# Nanobody mutations at the surface of an Acidisoma monooxygenase

The target is an antibiotic biosynthesis monooxygenase from Acidisoma, or possibly one domain of it. Its site combines a helical surface, adjoining strands and nearby loops, and the binder is a nanobody (VHH) of 123 residues. All structures and outcomes described here are computed, and none has been measured.

Target sequence: MTKPIDILAVLPLRAGYENDIFAAAMRCALESRKEAGCLMYQPYRSQGDHPKLVFIERWHDESAIAFHENTPHFKAFIAFTEGKLANPPEILRLDEIA

Starting nanobody: QVQLVESGGGLVQAGGSLRLSCAASGRTSSTLQMGWFRQAPGKERESVAAIRLFYGTTHYADSVKGRFTISRDNSKNTVYLQMNSLKPEDTAVYYCAAQSSSSGYGPEDYEYWGQGTQVTVSS

Predicted starting complex, target first:
Amino acid sequence: MTKPIDILAVLPLRAGYENDIFAAAMRCALESRKEAGCLMYQPYRSQGDHPKLVFIERWHDESAIAFHENTPHFKAFIAFTEGKLANPPEILRLDEIA
Amino acid sequence: QVQLVESGGGLVQAGGSLRLSCAASGRTSSTLQMGWFRQAPGKERESVAAIRLFYGTTHYADSVKGRFTISRDNSKNTVYLQMNSLKPEDTAVYYCAAQSSSSGYGPEDYEYWGQGTQVTVSS
Repeated sequence: MTKPIDILAVLPLRAGYENDIFAAAMRCALESRKEAGCLMYQPYRSQGDHPKLVFIERWHDESAIAFHENTPHFKAFIAFTEGKLANPPEILRLDEIA
Repeated sequence: QVQLVESGGGLVQAGGSLRLSCAASGRTSSTLQMGWFRQAPGKERESVAAIRLFYGTTHYADSVKGRFTISRDNSKNTVYLQMNSLKPEDTAVYYCAAQSSSSGYGPEDYEYWGQGTQVTVSS
């Protein structure tokens, strides 16, 4: 049995684009959750005046991530972020402590 | 619309190491995958390594697995190739390439190319 892959993705947002980006993130999440290899896909906004978009994701294995990267909904989301991020995304691959 | 500039090539003795860099500029936000290719005189250009930029998924040619490592620094729009345990057969011009998809690893899948950097491994 392969160990699932946990991902934390943090996307800092340029001011003024928050609601548009949150809506785009939800559209991407709805389709991502339909992928057979997607075990969890949840966008969050951070609390405070200058929120970040945060994805918490769990994938069955590396091939699930590779499939996701080729989907139209992922590509559309990435294209939609053009010019709207304050800094490059930070992506962490996580090992569960337990 | 994407410009790629390689650096870090040179002459090194067998068993040595080099680190190649590829800096991307221009409209890089739609670039989803970058890779390294190499071409020795009289040979076809071959894939060496690739990295998918968002999640960091990597792919390697069998001939370099365990010796070469591809990595990225998204804050600098830069991809690296750490080449260890170099052999004379690694001698080639190394090219950085980029694509707006992540559907393949062949040269036909990449849209943008650098000018290349020479790596020469002496015995």

Residues are numbered sequentially along each chain, without an antibody numbering scheme. In the starting model, the nanobody's CDR1 lies by target K75 and E82, and CDR3 reaches target N70. CDR2 spans target helix residues such as I65, E69 and F74 and strand residues such as I7, E57 and R93. Each round mutates the running best and is compared with it.

## CDR3 and CDR2 along the target's helices

Round 1 combines S100T and S102V in CDR3. Nanobody S100 has no steady contact with the target, while S102 hydrogen-bonds through its backbone to target N70. The pair scores above the starting design and becomes the running best. V102 keeps the backbone bond and adds packing against target A66 and E69, and T100 grazes target K75. A small nonpolar side chain plausibly suits this helix surface, but the gain cannot be assigned to either mutation alone.

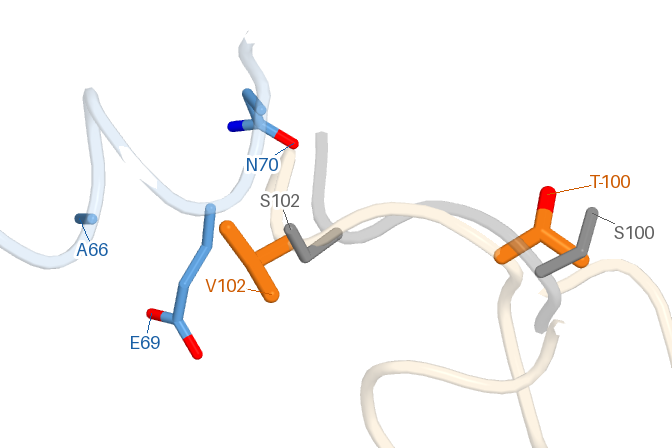
S100T and S102V near target A66, E69 and N70, with old side chains in gray, new ones in orange and target residues in blue. Each close-up shows one of several predicted models, with close polar atoms joined by dashes; the discussion ignores those that don't recur across predictions.

Round 2 makes R52H and Y55F in CDR2. Nanobody R52 lies against target A66 and forms a salt bridge with E69. Y55 packs among target I7, E57, I65, H68, E69 and F74, with hydrogen bonds to E57 and H68 and a backbone bond to R93. Together the mutations are predicted to weaken binding greatly, and both are discarded. The variant cannot be placed reliably on the target. Losing the positive charge, the hydroxyl or both could be responsible.

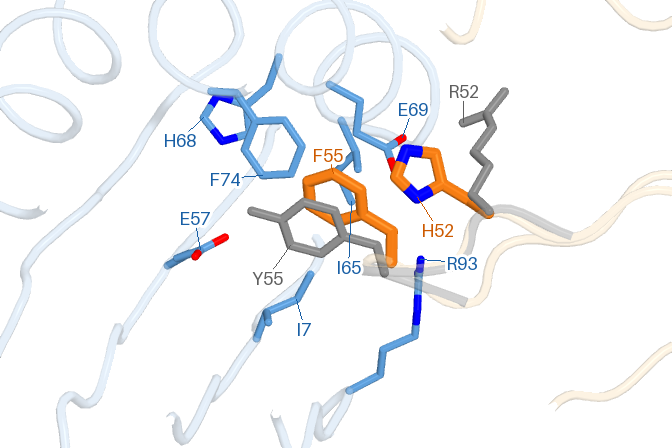
R52H and Y55F laid onto the earlier design's pose, with target I7, E57, I65, H68, E69, F74 and R93.

Round 3 introduces Q99R at a CDR3 position that makes no lasting contact with the target. The mutation is computed to be favorable and is carried forward. R99 has no steady contact either, but nanobody S101 gains a hydrogen bond to target K75. The effect may therefore be indirect, through the conformation of the loop.

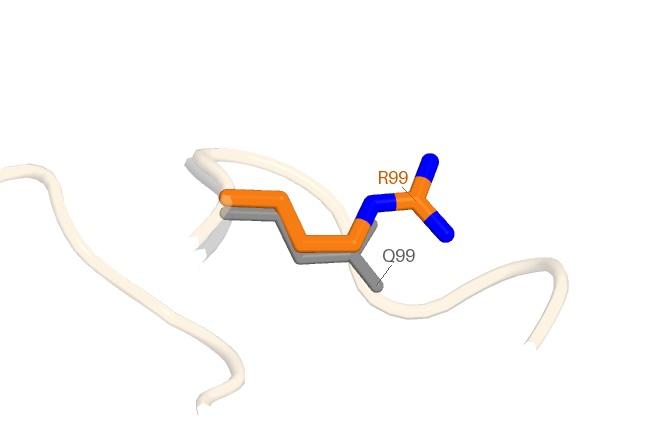
Q99R, with no target residue close enough to be drawn.

Round 4 tests Y55L, replacing the CDR2 tyrosine that sits between the target's strands and helices and bonds to target E57 and H68. It scores far below the running best and is dropped. No convincing pose emerges. Leucine is hydrophobic, but it probably lacks the reach and flat face needed here, and its side chain cannot hydrogen-bond.

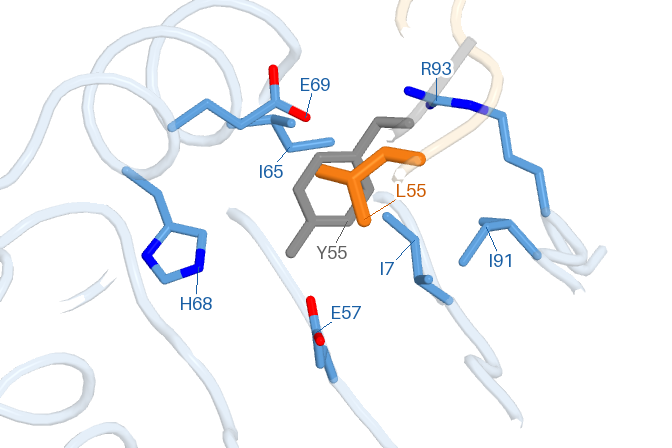
Y55L among target I7, E57, I65, H68, E69, I91 and R93.

In round 5, S103G removes a CDR3 side chain with no steady target contact. Predicted binding is essentially unchanged, and the serine stays. G103 also stays clear of the target, while nanobody R52 loses its packing and salt bridge with target E69, and S101 loses its bond to target K75. These losses do not account for the neutral result, a warning against reading too much into any single modelled contact.

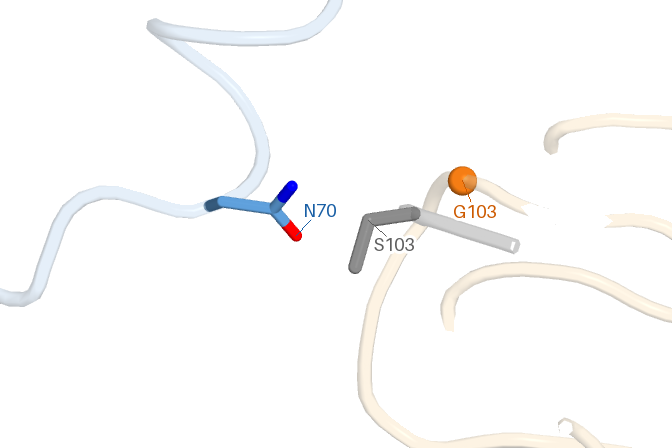
S103G near target N70.

Round 6 makes T100V in CDR3, exchanging a hydroxyl for a methyl group on a residue that only brushes target K75. This is expected to hurt binding severely, so T100 is retained. Valine brushes K75 in the same way, but the bond from nanobody S101 to that lysine disappears. The same bond was lost without cost in round 5, so it is an incomplete explanation. The threonine hydroxyl may help organize the loop.

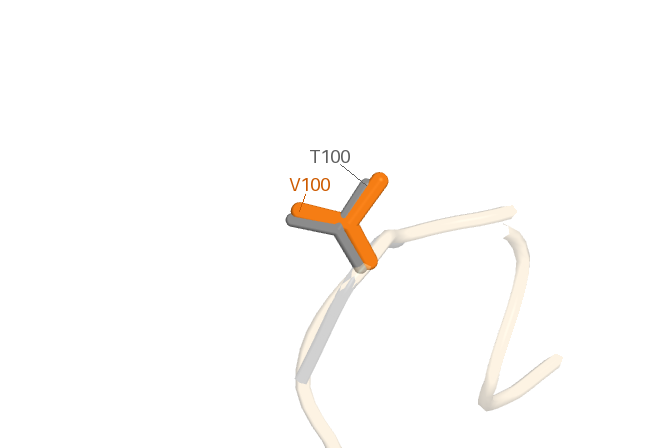
T100V, with no target residue near enough to be shown.

## The CDR2 tyrosine site and its surroundings

Round 7 introduces T57Y in CDR2, where the nanobody's threonine hydrogen-bonds to target E62 and R93 and packs against E62. The mutation is predicted to strengthen binding and joins the running best. Y57 trades those hydrogen bonds for packing against target E62, I65 and R93. Elsewhere, nanobody R52 stops packing on target E69, and Y55 loses its bond to target H68. The ring likely compensates by covering the isoleucine and the aliphatic parts of the charged side chains.

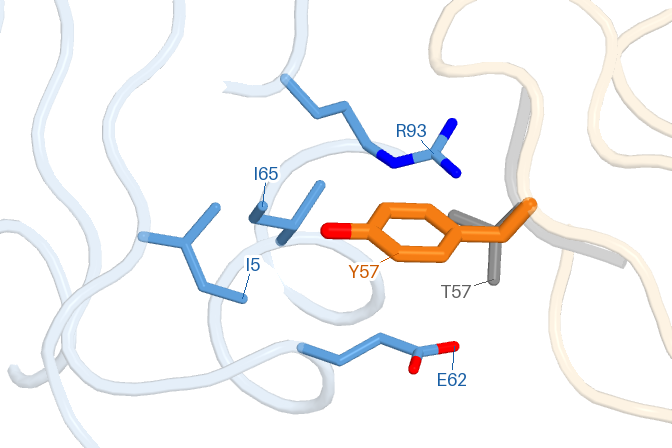
T57Y beside target I5, E62, I65 and R93.

Round 8 lengthens a CDR3 side chain with V102I. The valine rests on target A66 and E69 and bonds through its backbone to N70. The variant is computed to be strongly unfavorable and is set aside. I102 makes the same contacts, although nanobody S101 again loses its bond to target K75. The contacts hardly explain so large a drop, but the extra carbon may displace the loop from a close fit against the helix.

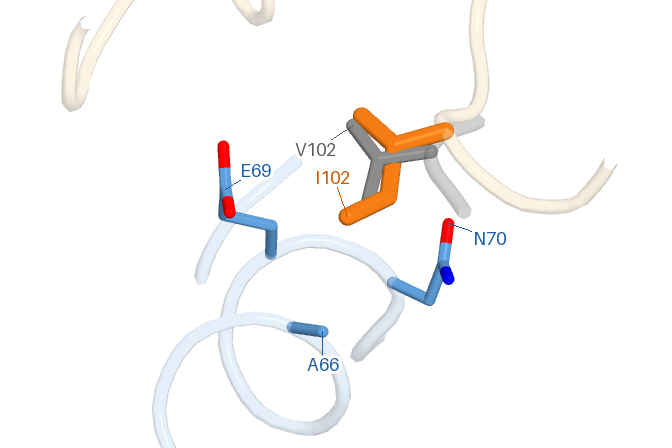
V102I against target A66, E69 and N70.

Round 9 applies Y55F alone, removing the nanobody hydroxyl that bonds to target E57 from a ring packed among target I7, I65, H68, E69 and F74. It scores below the running best, which keeps its tyrosine. F55 preserves most of the packing and the backbone bond to target R93, and it adds target I91, but all contact with E57 is gone. The ring thus appears sufficient to hold the pose, with the hydroxyl adding a useful polar bond. The larger drop in round 2 may have involved R52H, though the background differs.

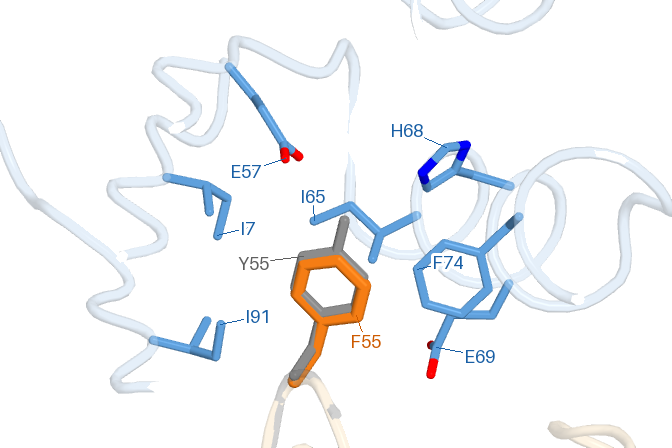
Y55F among target I7, E57, I65, H68, E69, F74 and I91.

Round 10 moves to CDR1 with S29R, at a serine that touches and hydrogen-bonds to target E82. The variant scores level with the running best and is not adopted. R29 forms a salt bridge with E82 and packs against both it and target I78. At this peripheral position, the cost of desolvating and ordering a long charged side chain may cancel the benefit.

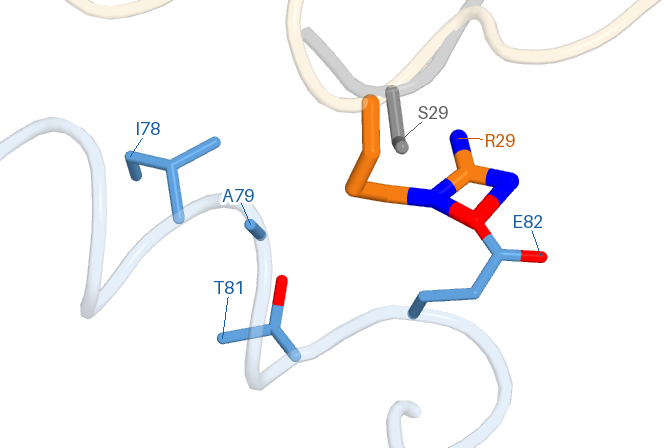
S29R near target I78, A79, T81 and E82.

Round 11 pairs Y55G with Y57Q in CDR2. Nanobody Y55 fills the space between target I7 and F74 and bonds to target E57, while nanobody Y57 covers target E62, I65 and R93. The combination is expected to hurt binding greatly, and neither mutation is kept. The model no longer settles on a dependable pose. Removing both rings presumably strips away much of the packing, although their shares cannot be separated.

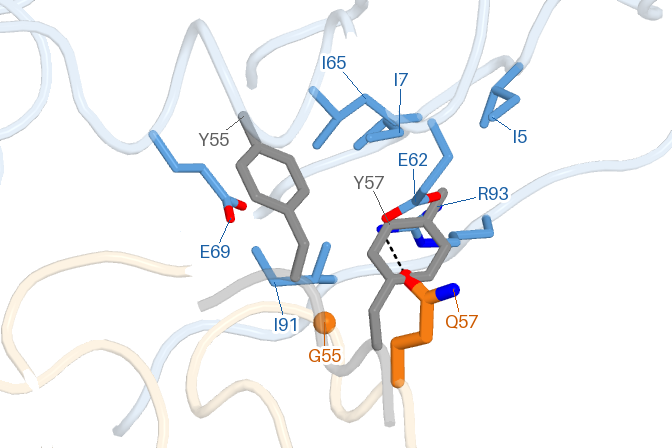
Y55G and Y57Q with target I5, I7, E62, I65, E69, I91 and R93.

Round 12 tries Y55R, putting a positive charge where the nanobody's tyrosine meets target E57 and E69 as well as I7, I65 and F74. The computed effect is highly unfavorable, and the mutation is dropped. The variant's placement is uncertain. Arginine could in principle pair with a glutamate, but a flexible, charged chain seems a poor substitute for a ring among these nonpolar residues, especially with target R93 nearby.

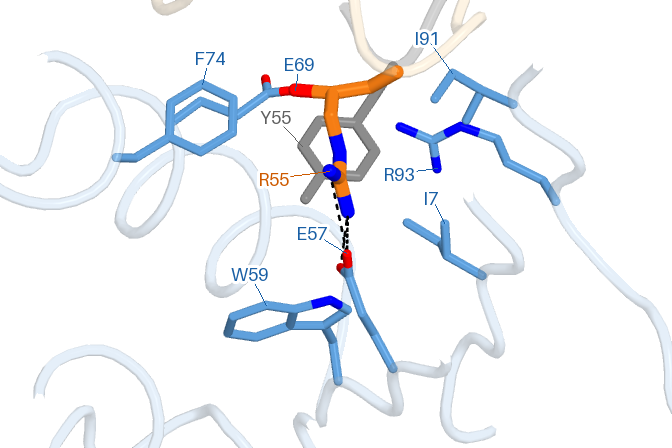
Y55R among target I7, E57, W59, E69, F74, I91 and R93.

## The CDR3 serines and the CDR2 contact face

Round 13 makes S103A in CDR3, where the serine now lightly touches target A66. The mutation is expected neither to help nor to hurt, and the running best stands. A103 keeps the light contact, and nanobody G56 gains a backbone hydrogen bond to target R93. Together with the glycine result, this suggests that the serine hydroxyl contributes little.

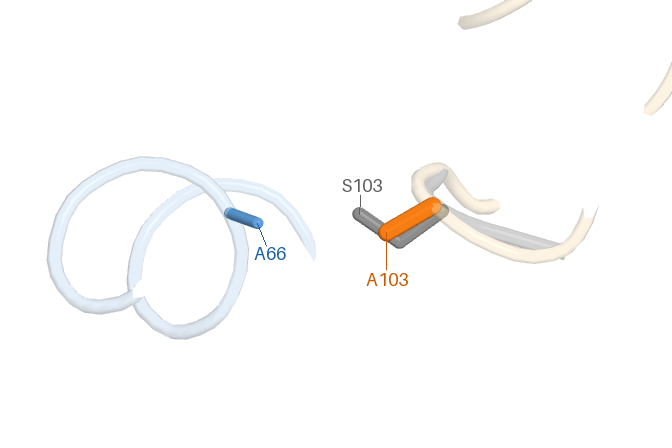
S103A beside target A66.

Round 14 introduces S101Q, enlarging the CDR3 residue that hydrogen-bonds to target K75. The prediction is weaker binding, so serine remains. Q101 only skims target N70 and K75 and makes no hydrogen bond to either. Glutamine is also polar, but its greater length probably carries the amide past the point where serine meets the lysine.

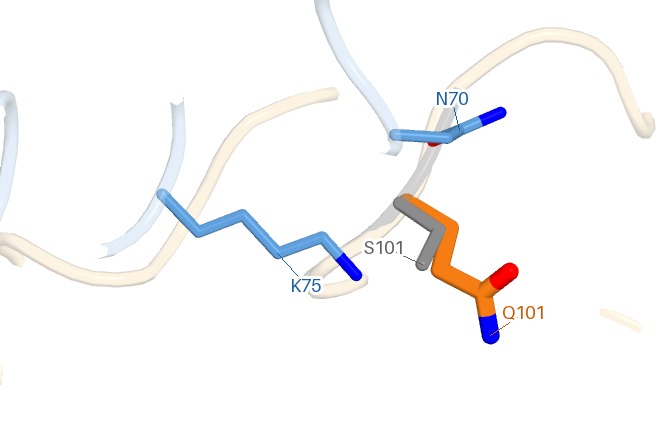
S101Q near target N70 and K75.

Round 15 tests Y55I at the CDR2 tyrosine that bonds to target E57 and packs between target I7, I65 and F74. The variant falls far below the running best and is discarded. As with leucine, no trustworthy pose is found. Hydrophobicity alone appears insufficient, since phenylalanine keeps the pose and these branched aliphatic residues do not.

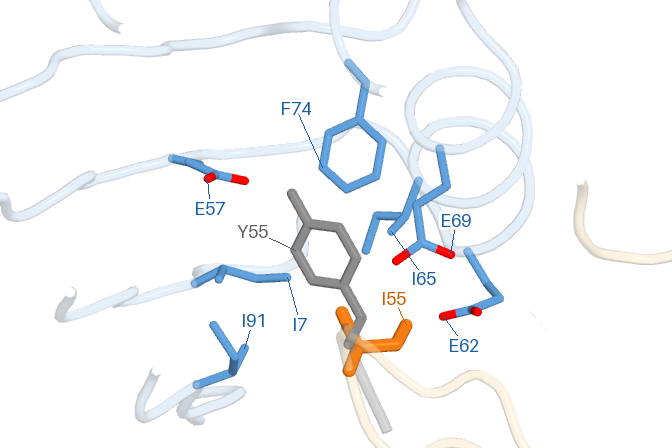
Y55I among target I7, E57, E62, I65, E69, F74 and I91.

In round 16, S103P replaces the CDR3 serine at the edge of target A66. The mutation is computed to be unfavorable and is not carried forward. P103 still just reaches A66, while nanobody S101 loses its bond to target K75. Glycine lost that bond too and was tolerated, so the likelier cause is proline's constraint on the loop backbone.

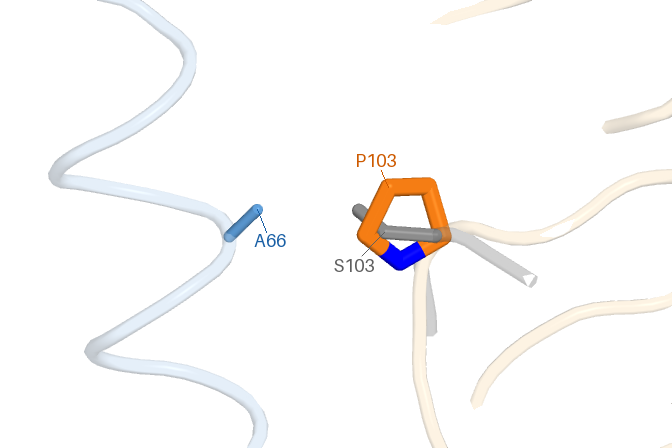
S103P beside target A66.

Round 17 makes R52V in CDR2. In the running best, this arginine forms salt bridges with target E62 and E69 and packs against A66. The mutation is predicted to weaken binding sharply, and R52 is kept. The nanobody adopts a different pose, in which V52 lies against target P89. A long, positive side chain probably helps fix the orientation on the acidic helix, a reading consistent with the histidine variant in round 2.

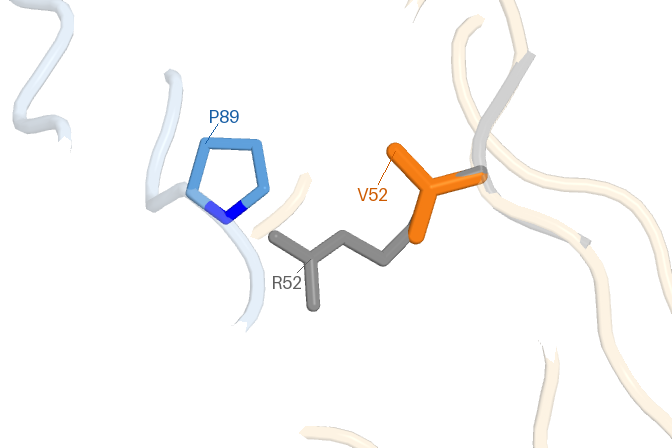
R52V with target P89, the old binder laid onto the new pose.

Round 18 tries Y57N at the nanobody ring that covers target E62, I65 and R93. It scores below the running best, and the tyrosine stays. N57 hydrogen-bonds to E62 and R93, much as the original threonine did, but gives up the packing. Nanobody R52 also loses its salt bridge to target E62, and Y55 its backbone bond to target R93. Broad coverage seems more valuable here than hydrogen bonds from a small residue.

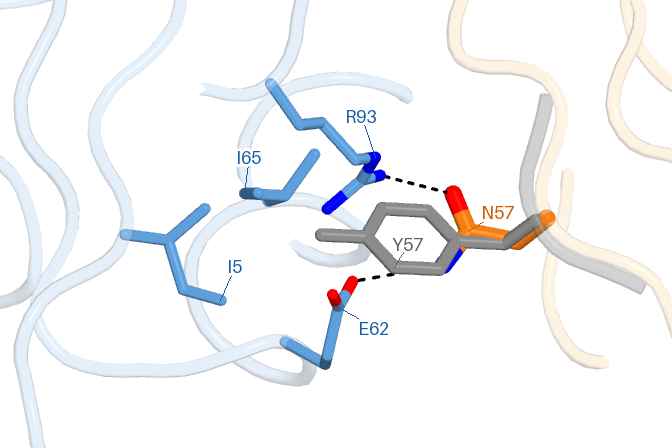
Y57N beside target I5, E62, I65 and R93.

Round 19 introduces F54T in CDR2, where the phenylalanine packs against target F74, I78, P89 and I91. The computed outcome is strongly unfavorable, and the mutation is dropped. The variant has no well-defined pose. Threonine is likely too small and too polar to cover this hydrophobic patch.

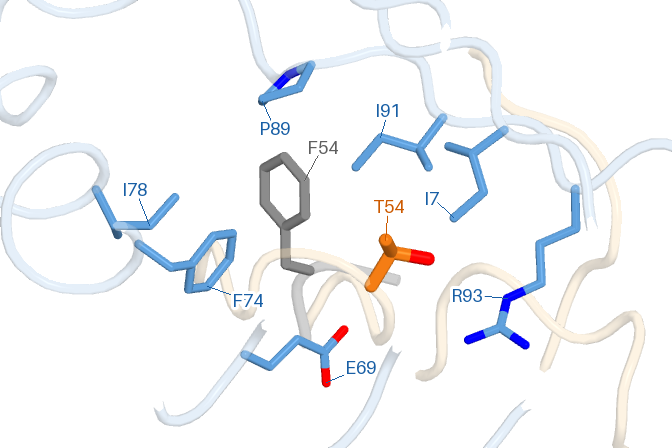
F54T with target I7, E69, F74, I78, P89, I91 and R93.

## What the target wants from a binder

The overall best is the design from round 7, carrying T57Y, Q99R, S100T and S102V. It scores far above the starting nanobody, and its interface is predicted with confidence.

Final nanobody: QVQLVESGGGLVQAGGSLRLSCAASGRTSSTLQMGWFRQAPGKERESVAAIRLFYGYTHYADSVKGRFTISRDNSKNTVYLQMNSLKPEDTAVYYCAARTSVSGYGPEDYEYWGQGTQVTVSS

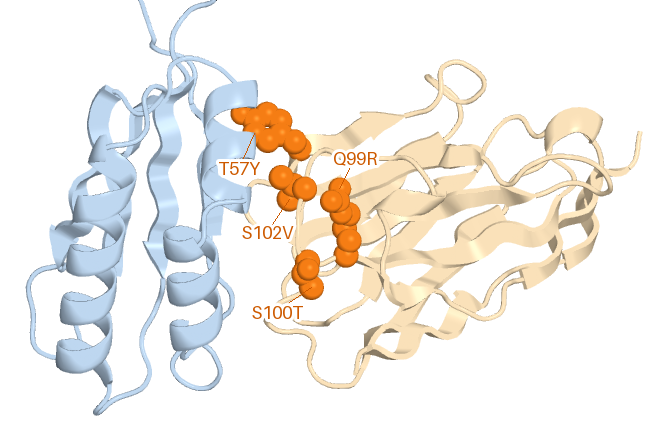
The final complex, with the target in pale blue, the binder in pale orange and side chains that differ from the start as orange spheres.

The predictions favor an interface built on CDR2. Nanobody position 54 suits a large hydrophobic ring against target F74, I78, P89 and I91. Position 55 prefers tyrosine, which packs between strands and helices while bonding to target E57. Position 57 benefits from a ring over target E62, I65 and R93, and position 52 from an arginine that reaches target E62 and E69.

In CDR3, the predictions favor compact residues at the contact face: threonine at 100 and serine at 101 by target K75, and valine at 102 against target A66 and E69. Arginine at 99 appears to help indirectly. Position 103 accepts glycine, alanine or serine, and in CDR1 serine and arginine serve equally at 29 beside target E82.

The changes to avoid, on these predictions, are non-aromatic residues at 55, small residues at 52, 54 or 57, valine at 100, longer side chains at 101 or 102, and proline at 103.